The target is immunity protein Imm1 from Actinosynnema.

Target sequence: MVTRLRISHQRGKPILAASVAELDAAIDLISGDSARQECPSMVEITIEEDPYGHAYIDAGIGVEQGFVHLNGPDTYRTTVGDPNAAGTVLYDCCGNGEDVPAREEVPLATVHAVLAAFLAHDGLIPDDHPDLHLSPTG

Starting nanobody, numbered sequentially along the chain: QVQLAESGGGLVQPGGSLRLSCSASGGTFLIPVMGWYRQAPGKQRELVASIRMFFEGITNYADSVKGRFTISRDNVEKRVYLEMNNLKPEDTAVYYCNAVQPYGEYWGQGTQVTVSS

Modelled complex:
């Protein structure tokens, strides 16, 4: 069985990716869009075959940096770059600015790695994945 | 911290309609999911409806309200609405707005909905 990711982005139809190569190409396309924008773009990534009852990703894909939120089903995890970074960074979600904690920003290579793991594990990234952390209590 | 403000509750006759509204303020972080829960006296809080705040806006409804209730959103204003039609006495409860973030889950103070003759 081949898992397909559905990548919803600001422009055009969702991108389907069934391989790391297709996923990396999609990330590069969106990163290129971000390079031409005032704020880097966000995407939402779901499992094409079952978008409702499973974890899904909201991610920022900038030129050099990005972030990943892994939402549900049971826990919420995020990337963490500098845990002491203060403030927020603005990302573009369908023309609307969304503030993201600066501490969540990581190198884009890390975003590639996390999304590849999401694909490889059919949306069930292991709890011990080195780049994802349980969200700090607010 | 995210703060949630509900409005629109009240007393209505069976078969009537109400529209609940909730706005999120404070906090500078993404809010991927908002929704409504309800709690009747002596019962556990239960999901009524939820909506994903970005992109396609995927919705989820409790079976007991499907076809009667509609959740919608305004992602720019960080608001959600619950249109409640064909209300029944069993819909009587305190309705709570809910928002989920990676850093926590937040609740409004609740708004009473009473369906009675």
């Amino acid at each position: 069985m081949v898992t397909r990711l559905r990548i919803s982005h600001q422009r055009g139809k969702p991108i389907l990716a069934a391989s790391v190569a297709e996923l990396d190409a999609a990330i590069d396309l969106i990163s290129g869009d971000s390079a031409r924008q005032e704020c880097p773009s966000m995407v939402e990534i779901t499992i094409e075959e079952d978008p409702y009852g499973h974890a899904y990703i909201d991610a920022g894909i900038g030129v050099e940096q990005g972030f990943v939120h892994l939402n549900g089903p049971d826990t919420y995890r995020t990337t963490v770059g500098d845990p002491n970074a203060a403030g927020t960074v603005l990302y573009d979600c369908c023309g609307n600015g969304e503030d993201v904690p600066a501490r969540e920003e990581v190198p884009l290579a890390t975003v590639h790695a996390v999304l590849a793991a999401f694909l490889a594990h059919d949306g069930l990234i292991p709890d011990d994945h080195p780049d994802l952390h349980l969200s700090p209590t607010g | 911290q995210v703060q949630l403000a509900e409005s629109g509750g009240g007393l209505v006759q069976p078969g009537g309609s109400l529209r609940l509204s909730c706005s999120a303020s404070g906090g500078t972080f993404l809010i991927p999911v908002m929704g409504w829960y309800r709690q009747a006296p002596g019962k556990q809080r239960e999901l009524v409806a939820s909506i994903r705040m970005f992109f396609e806006g995927i919705t989820n409804y409790a079976d007991s309200v499907k076809g009667r209730f509609t959740i919608s959103r305004d992602n720019v204003e960080k608001r959600v609405y619950l249109e409640m039609n064909n209300l029944k006495p069993e819909d009587t409860a305190v309705y709570y707005c809910n928002a989920v973030q990676p850093y926590g889950e937040y609740w409004g103070q609740g708004t009473q909905v009473t369906v009675s003759s």

Every structure and binding effect described here comes from computation, not measurement.

## Mutant 1: L30F

Problem: What is predicted to happen to binding when the nanobody carries L30F in CDR1?

Solution: Binding probably deteriorates. L30 rests against target M42, F67, H69, E98 and V100. Phenylalanine keeps the hydrophobic character but is larger and stiffer, which this parent may not accommodate. The mutant has no reliable pose, so the cause is uncertain.

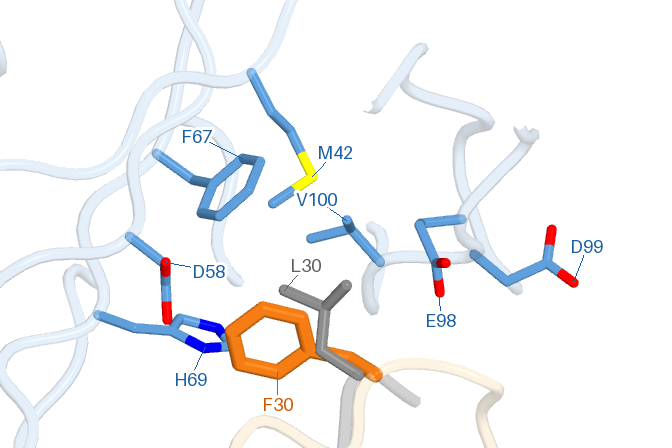
L30F overlaid on the parent's pose, with the old side chain gray, the new one orange, and target residues including M42, F67 and H69 blue. The close-ups each come from a single predicted structure, whose polar contacts are dashed; the text goes by what most predictions agree on, which may be fewer bonds.

## Mutant 2: L30D

Problem: Is L30D predicted to help or hurt?

Solution: It hurts, in the prediction. No dependable pose emerges, but aspartate would replace leucine's nonpolar contact with target M42 and F67 with a negative charge, plausibly an unwelcome one so near target E98.

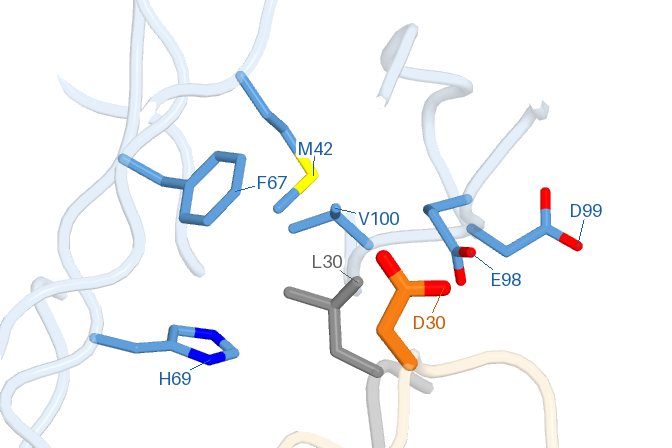
L30D overlaid on the parent's pose near target M42, F67 and E98.

## Mutant 3: F55I

Problem: Could you tell me whether F55I, in CDR2, improves the predicted affinity?

Solution: No, predicted affinity drops. F55 lies against target S8, H9, M42, V43, E44, C93 and C94. The mutant cannot be placed with confidence, though a smaller, branched side chain seems unlikely to cover that patch as a flat ring does.

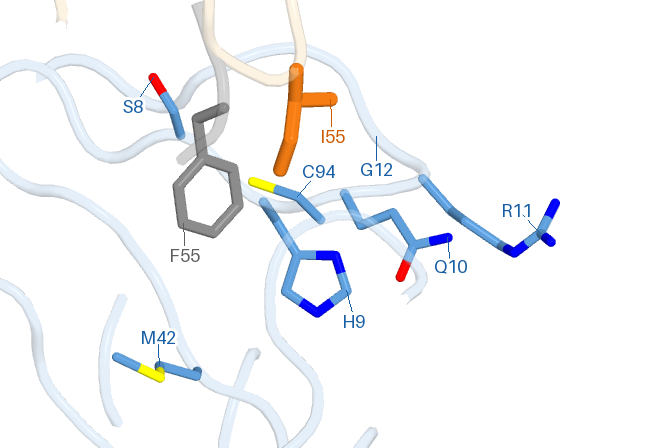
F55I with target S8, H9, M42 and C94.

## Mutant 4: Y103I

Problem: What is the expected affinity change for Y103I in CDR3?

Solution: A decrease is expected. Binder Y103 touches target P101, R103, E104, S135 and P136, and hydrogen-bonds to E104. Isoleucine has neither ring nor hydroxyl, a likely handicap here, although the mutant's pose is too uncertain to confirm it.

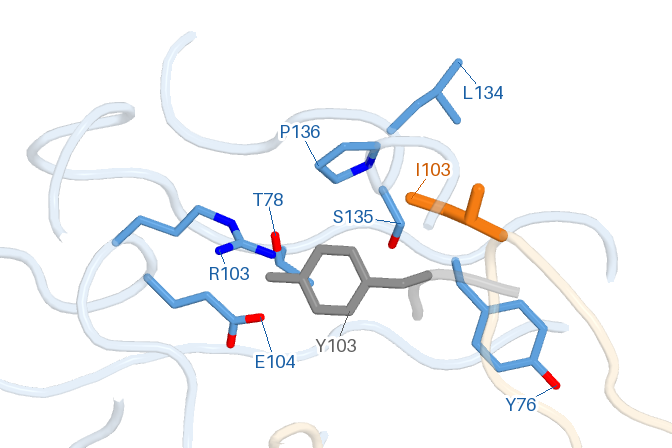
Y103I overlaid on the parent's pose near target R103, E104 and P136.

## Mutant 5: V33T

Problem: What is the computed net effect on binding of V33T in CDR1?

Solution: A computed net gain. V33 only grazes target Y56, whereas T33 hydrogen-bonds to it. Threonine resembles valine in shape, so it probably adds the bond at little steric cost. Binder P32 also trades contact with target N71 for Y56. This mutant becomes the parent.

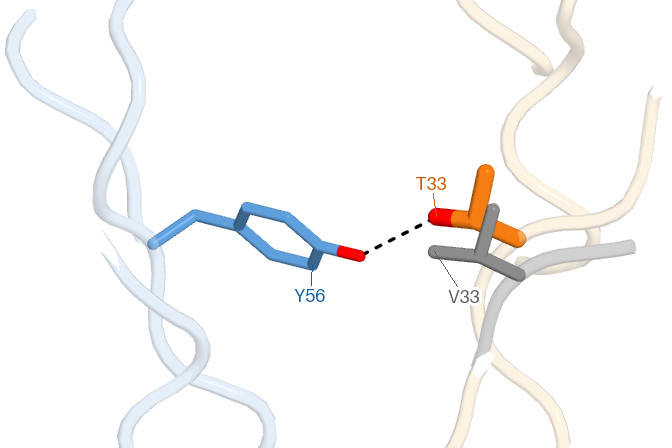
V33T with target Y56.

## Mutant 6: F55I

Problem: What is predicted to happen to binding when the new parent carries F55I?

Solution: Binding probably deteriorates sharply. F55 still covers the target patch that includes H9, V43 and C94, and the isoleucine mutant again lacks a trustworthy pose. T33 evidently does not make up for losing the ring.

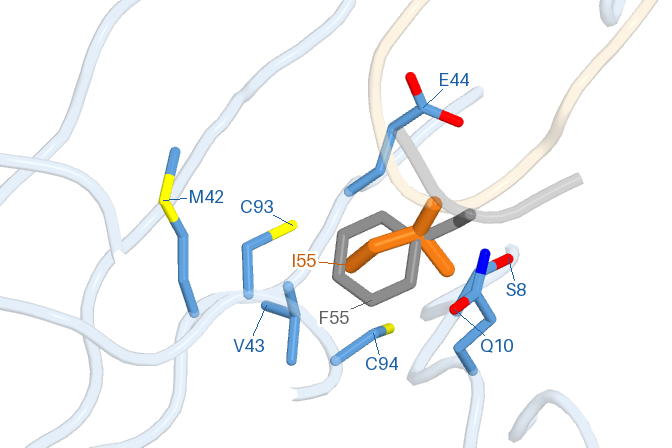
F55I with target S8, V43, C93 and C94.

## Mutant 7: R52V

Problem: Is R52V, in CDR2, predicted to help or hurt?

Solution: It hurts badly, by the prediction. In this parent, binder R52 leans on target Y56. Valine is much shorter and uncharged, so it may fail to reach across the interface, but there is no reliable pose to check.

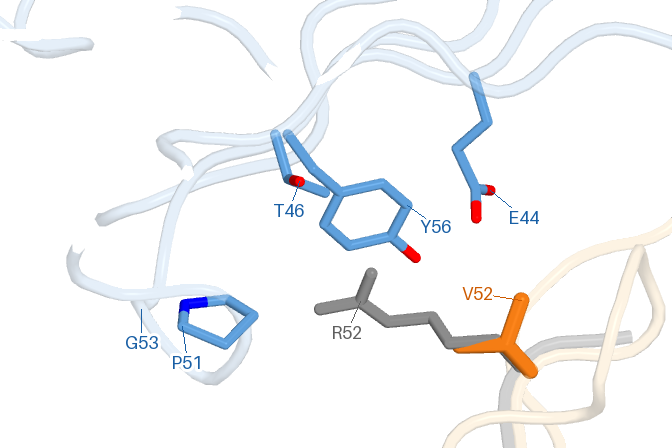
R52V overlaid on the parent's pose near target E44, P51 and Y56.

## Mutant 8: Q101N

Problem: Would you say that Q101N, in CDR3, improves the predicted affinity?

Solution: Yes, predicted affinity improves. Both amides merely brush target Y76, so that contact does not explain the gain. Elsewhere, hydrogen bonds form from binder R52 to the target's P51 backbone, binder E56 to target S8, and binder Y103 to target H69. Meanwhile binder L30, F55 and Y103 lose touch with target V100, M42 and P136, respectively. The shorter side chain may let the loops settle differently. The parent now carries V33T and Q101N.

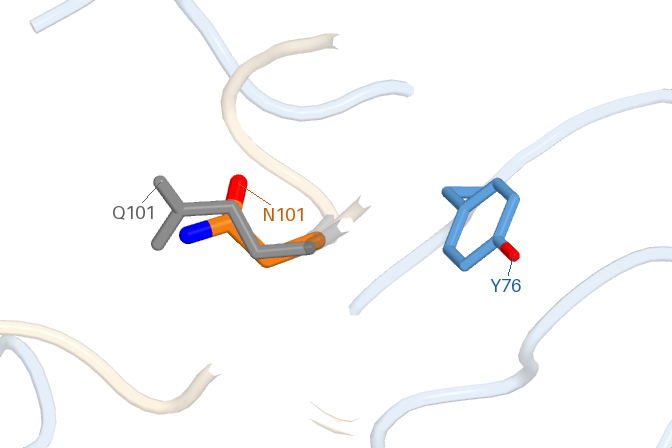
Q101N with target Y76.

## Mutant 9: F55L

Problem: What is the expected affinity change for F55L?

Solution: A large decrease is expected. L55 retains target S8, H9, V43, E44 and C94 but loses C93, while binder E56 gains packing against target S8. That modest change hardly explains so steep a drop. Together with F55I, it suggests that the patch needs the ring's breadth as well as its hydrophobicity.

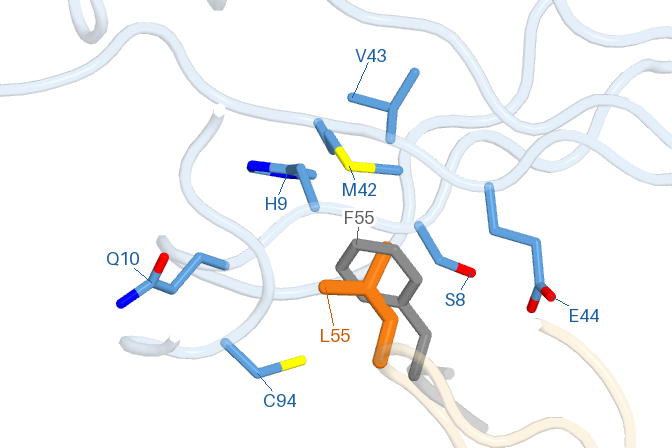
F55L with target S8, H9, V43, E44 and C94.

## Mutant 10: R52Y

Problem: What is the computed net effect on binding of R52Y?

Solution: A large computed net loss. Binder R52 now hydrogen-bonds to the target's P51 backbone as well as leaning on target Y56. Tyrosine can donate a hydrogen bond, but its rigid, neutral ring probably cannot mimic arginine's flexible, charged arm. The mutant's placement is unresolved.

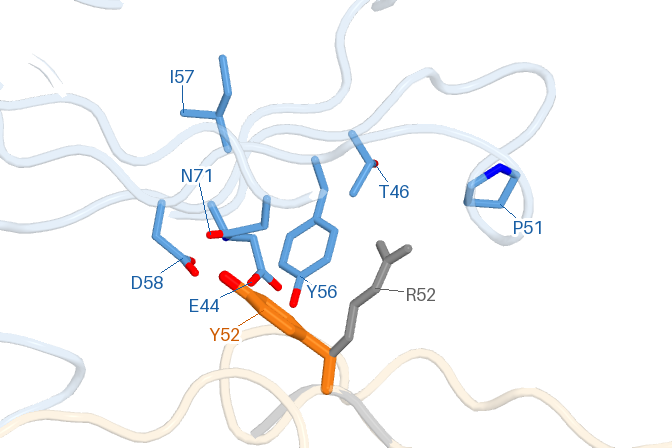
R52Y overlaid on the parent's pose near target E44, P51 and Y56.

## Mutant 11: Y103L

Problem: What is predicted to happen to binding when the parent carries Y103L?

Solution: Binding probably deteriorates greatly. Binder Y103 hydrogen-bonds to target H69 and E104 and sits against target P101. Leucine gives up all of this and only skims target P136, T137 and G138, although binder F55 regains target M42. As with isoleucine, a purely aliphatic side chain seems ill suited to this partly polar site.

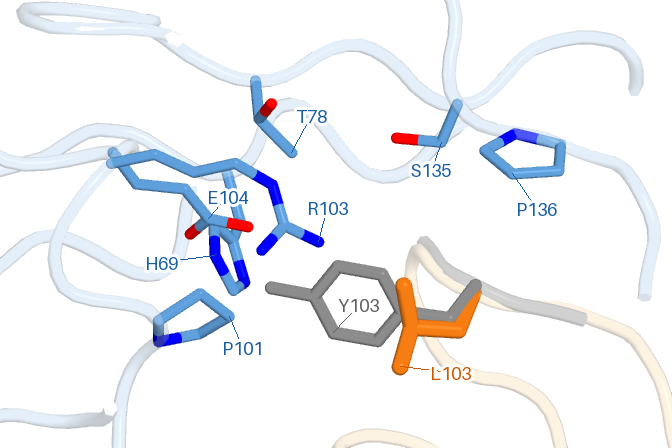
Y103L with target H69, P101, E104 and P136.

## Mutant 12: R52F

Problem: Is R52F predicted to help or hurt?

Solution: It hurts heavily in the prediction, and no credible pose results. Phenylalanine might stack on target Y56, but it cannot supply arginine's hydrogen bond to the target's P51 backbone. Like valine and tyrosine, it also removes a positive charge near target E44, which may be their shared weakness.

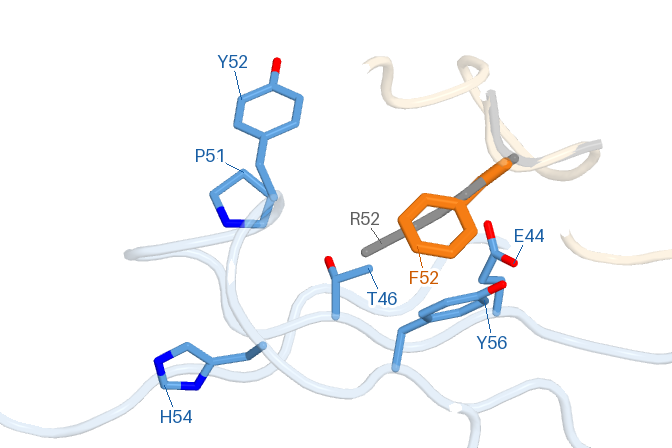
R52F overlaid on the parent's pose near target E44, P51 and Y56.

## Mutant 13: P32I

Problem: Can you tell me whether P32I, in CDR1, improves the predicted affinity?

Solution: No, predicted affinity falls. P32 sits on target Y56, whereas I32 contacts target N71 and Y76 instead. Binder T33 loses its hydrogen bond to Y56, and binder P102 loses target T78. Proline's constrained backbone may be what holds the neighboring threonine in position.

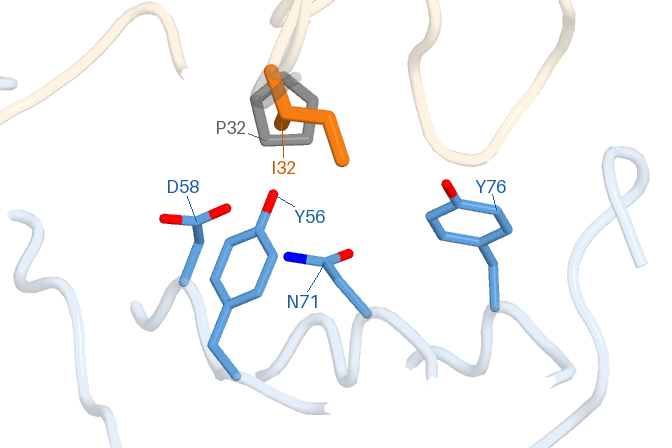
P32I with target Y56, N71 and Y76.

## Mutant 14: P102W

Problem: What is the expected affinity change for P102W in CDR3?

Solution: A decrease is expected. P102 fits against target H69 and T78. W102 hydrogen-bonds to H69 and contacts H69 and target Y76, and binder L30 picks up target C93. However, binder Y103 loses its hydrogen bond to H69 and its packing on target E104, and binder P32 leaves target Y56. The bulky indole appears to win its contacts at the expense of others.

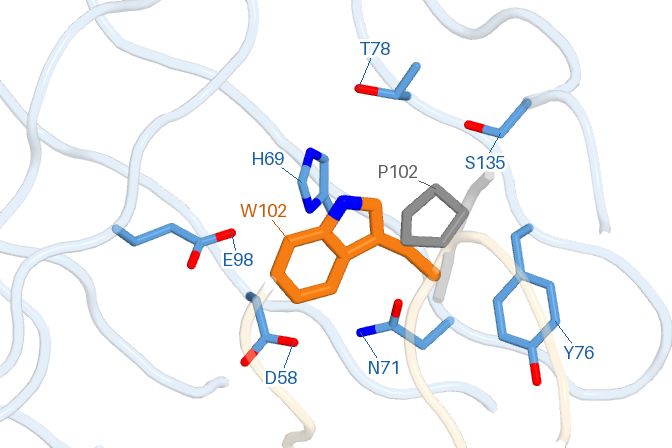
P102W with target H69, Y76 and T78.

## Mutant 15: L30F

Problem: What is the computed net effect on binding of L30F in the parent carrying V33T and Q101N?

Solution: A large computed net gain. Here L30 touches only target M42 and E98, and F30 keeps these while reaching target D58 and H69. Binder R52 gains a salt bridge with target E44, binder F54 meets target C94, and binder N101 gains a backbone hydrogen bond with target T137. The salt bridge from binder framework K78 to target E98 is lost.

The same mutation fares worse than its parent in the starting background, where leucine already has broader contacts. The intervening mutations may have opened room for a ring, though their separate contributions are untested. L30F is kept.

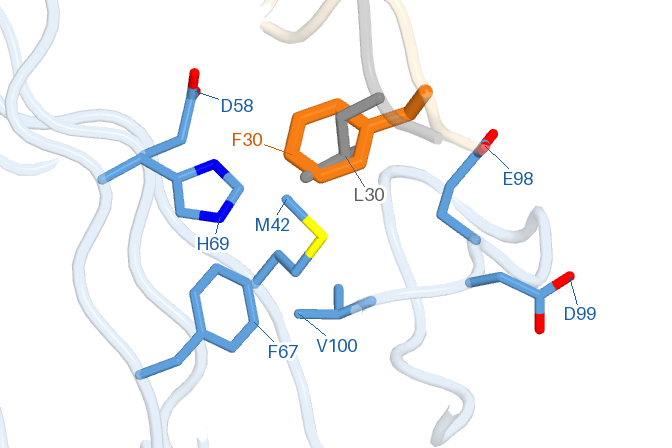
L30F with target M42, D58, H69 and E98.

## The resulting design

The best design combines L30F, V33T and Q101N. It has a confidently modelled interface and is predicted to bind far better than the starting nanobody.

Final sequence: QVQLAESGGGLVQPGGSLRLSCSASGGTFFIPTMGWYRQAPGKQRELVASIRMFFEGITNYADSVKGRFTISRDNVEKRVYLEMNNLKPEDTAVYYCNAVNPYGEYWGQGTQVTVSS

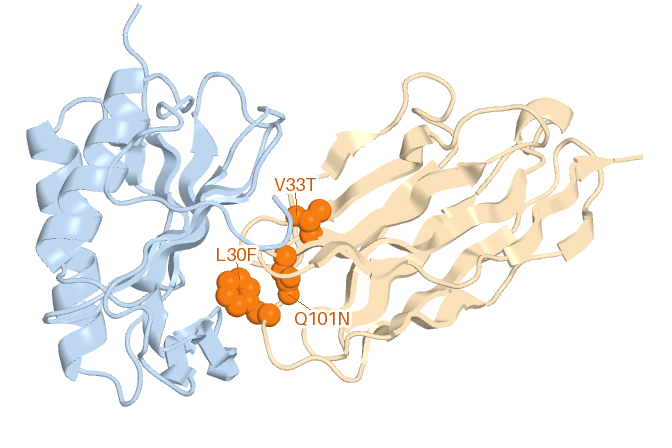
The whole final complex, with the target pale blue, the binder pale orange, and side chains that differ from the start as orange spheres.

## What this target wants

In CDR1, the predictions favor binder P32 and a small hydrogen-bonding T33, both against target Y56. Binder position 30 suits a hydrophobic side chain beside target M42, with phenylalanine preferred over leucine only in the background containing T33 and N101.

In CDR2, they favor the aromatic F55 over the target patch formed by S8, H9, V43, E44, C93 and C94, and the long, positive R52 at target E44 and Y56. Binder E56 also forms a salt bridge with target R6, though no mutant tests it.

In CDR3, they favor asparagine over glutamine at binder position 101, the compact P102 against target H69 and T78, and Y103 for its ring and hydrogen bonds to target H69 and E104. This loop also makes backbone hydrogen bonds with target S135 and T137.

On the binder, the predictions argue against aspartate at 30, isoleucine at 32, valine or aromatics at 52, tryptophan at 102, and leucine or isoleucine at 55 and 103.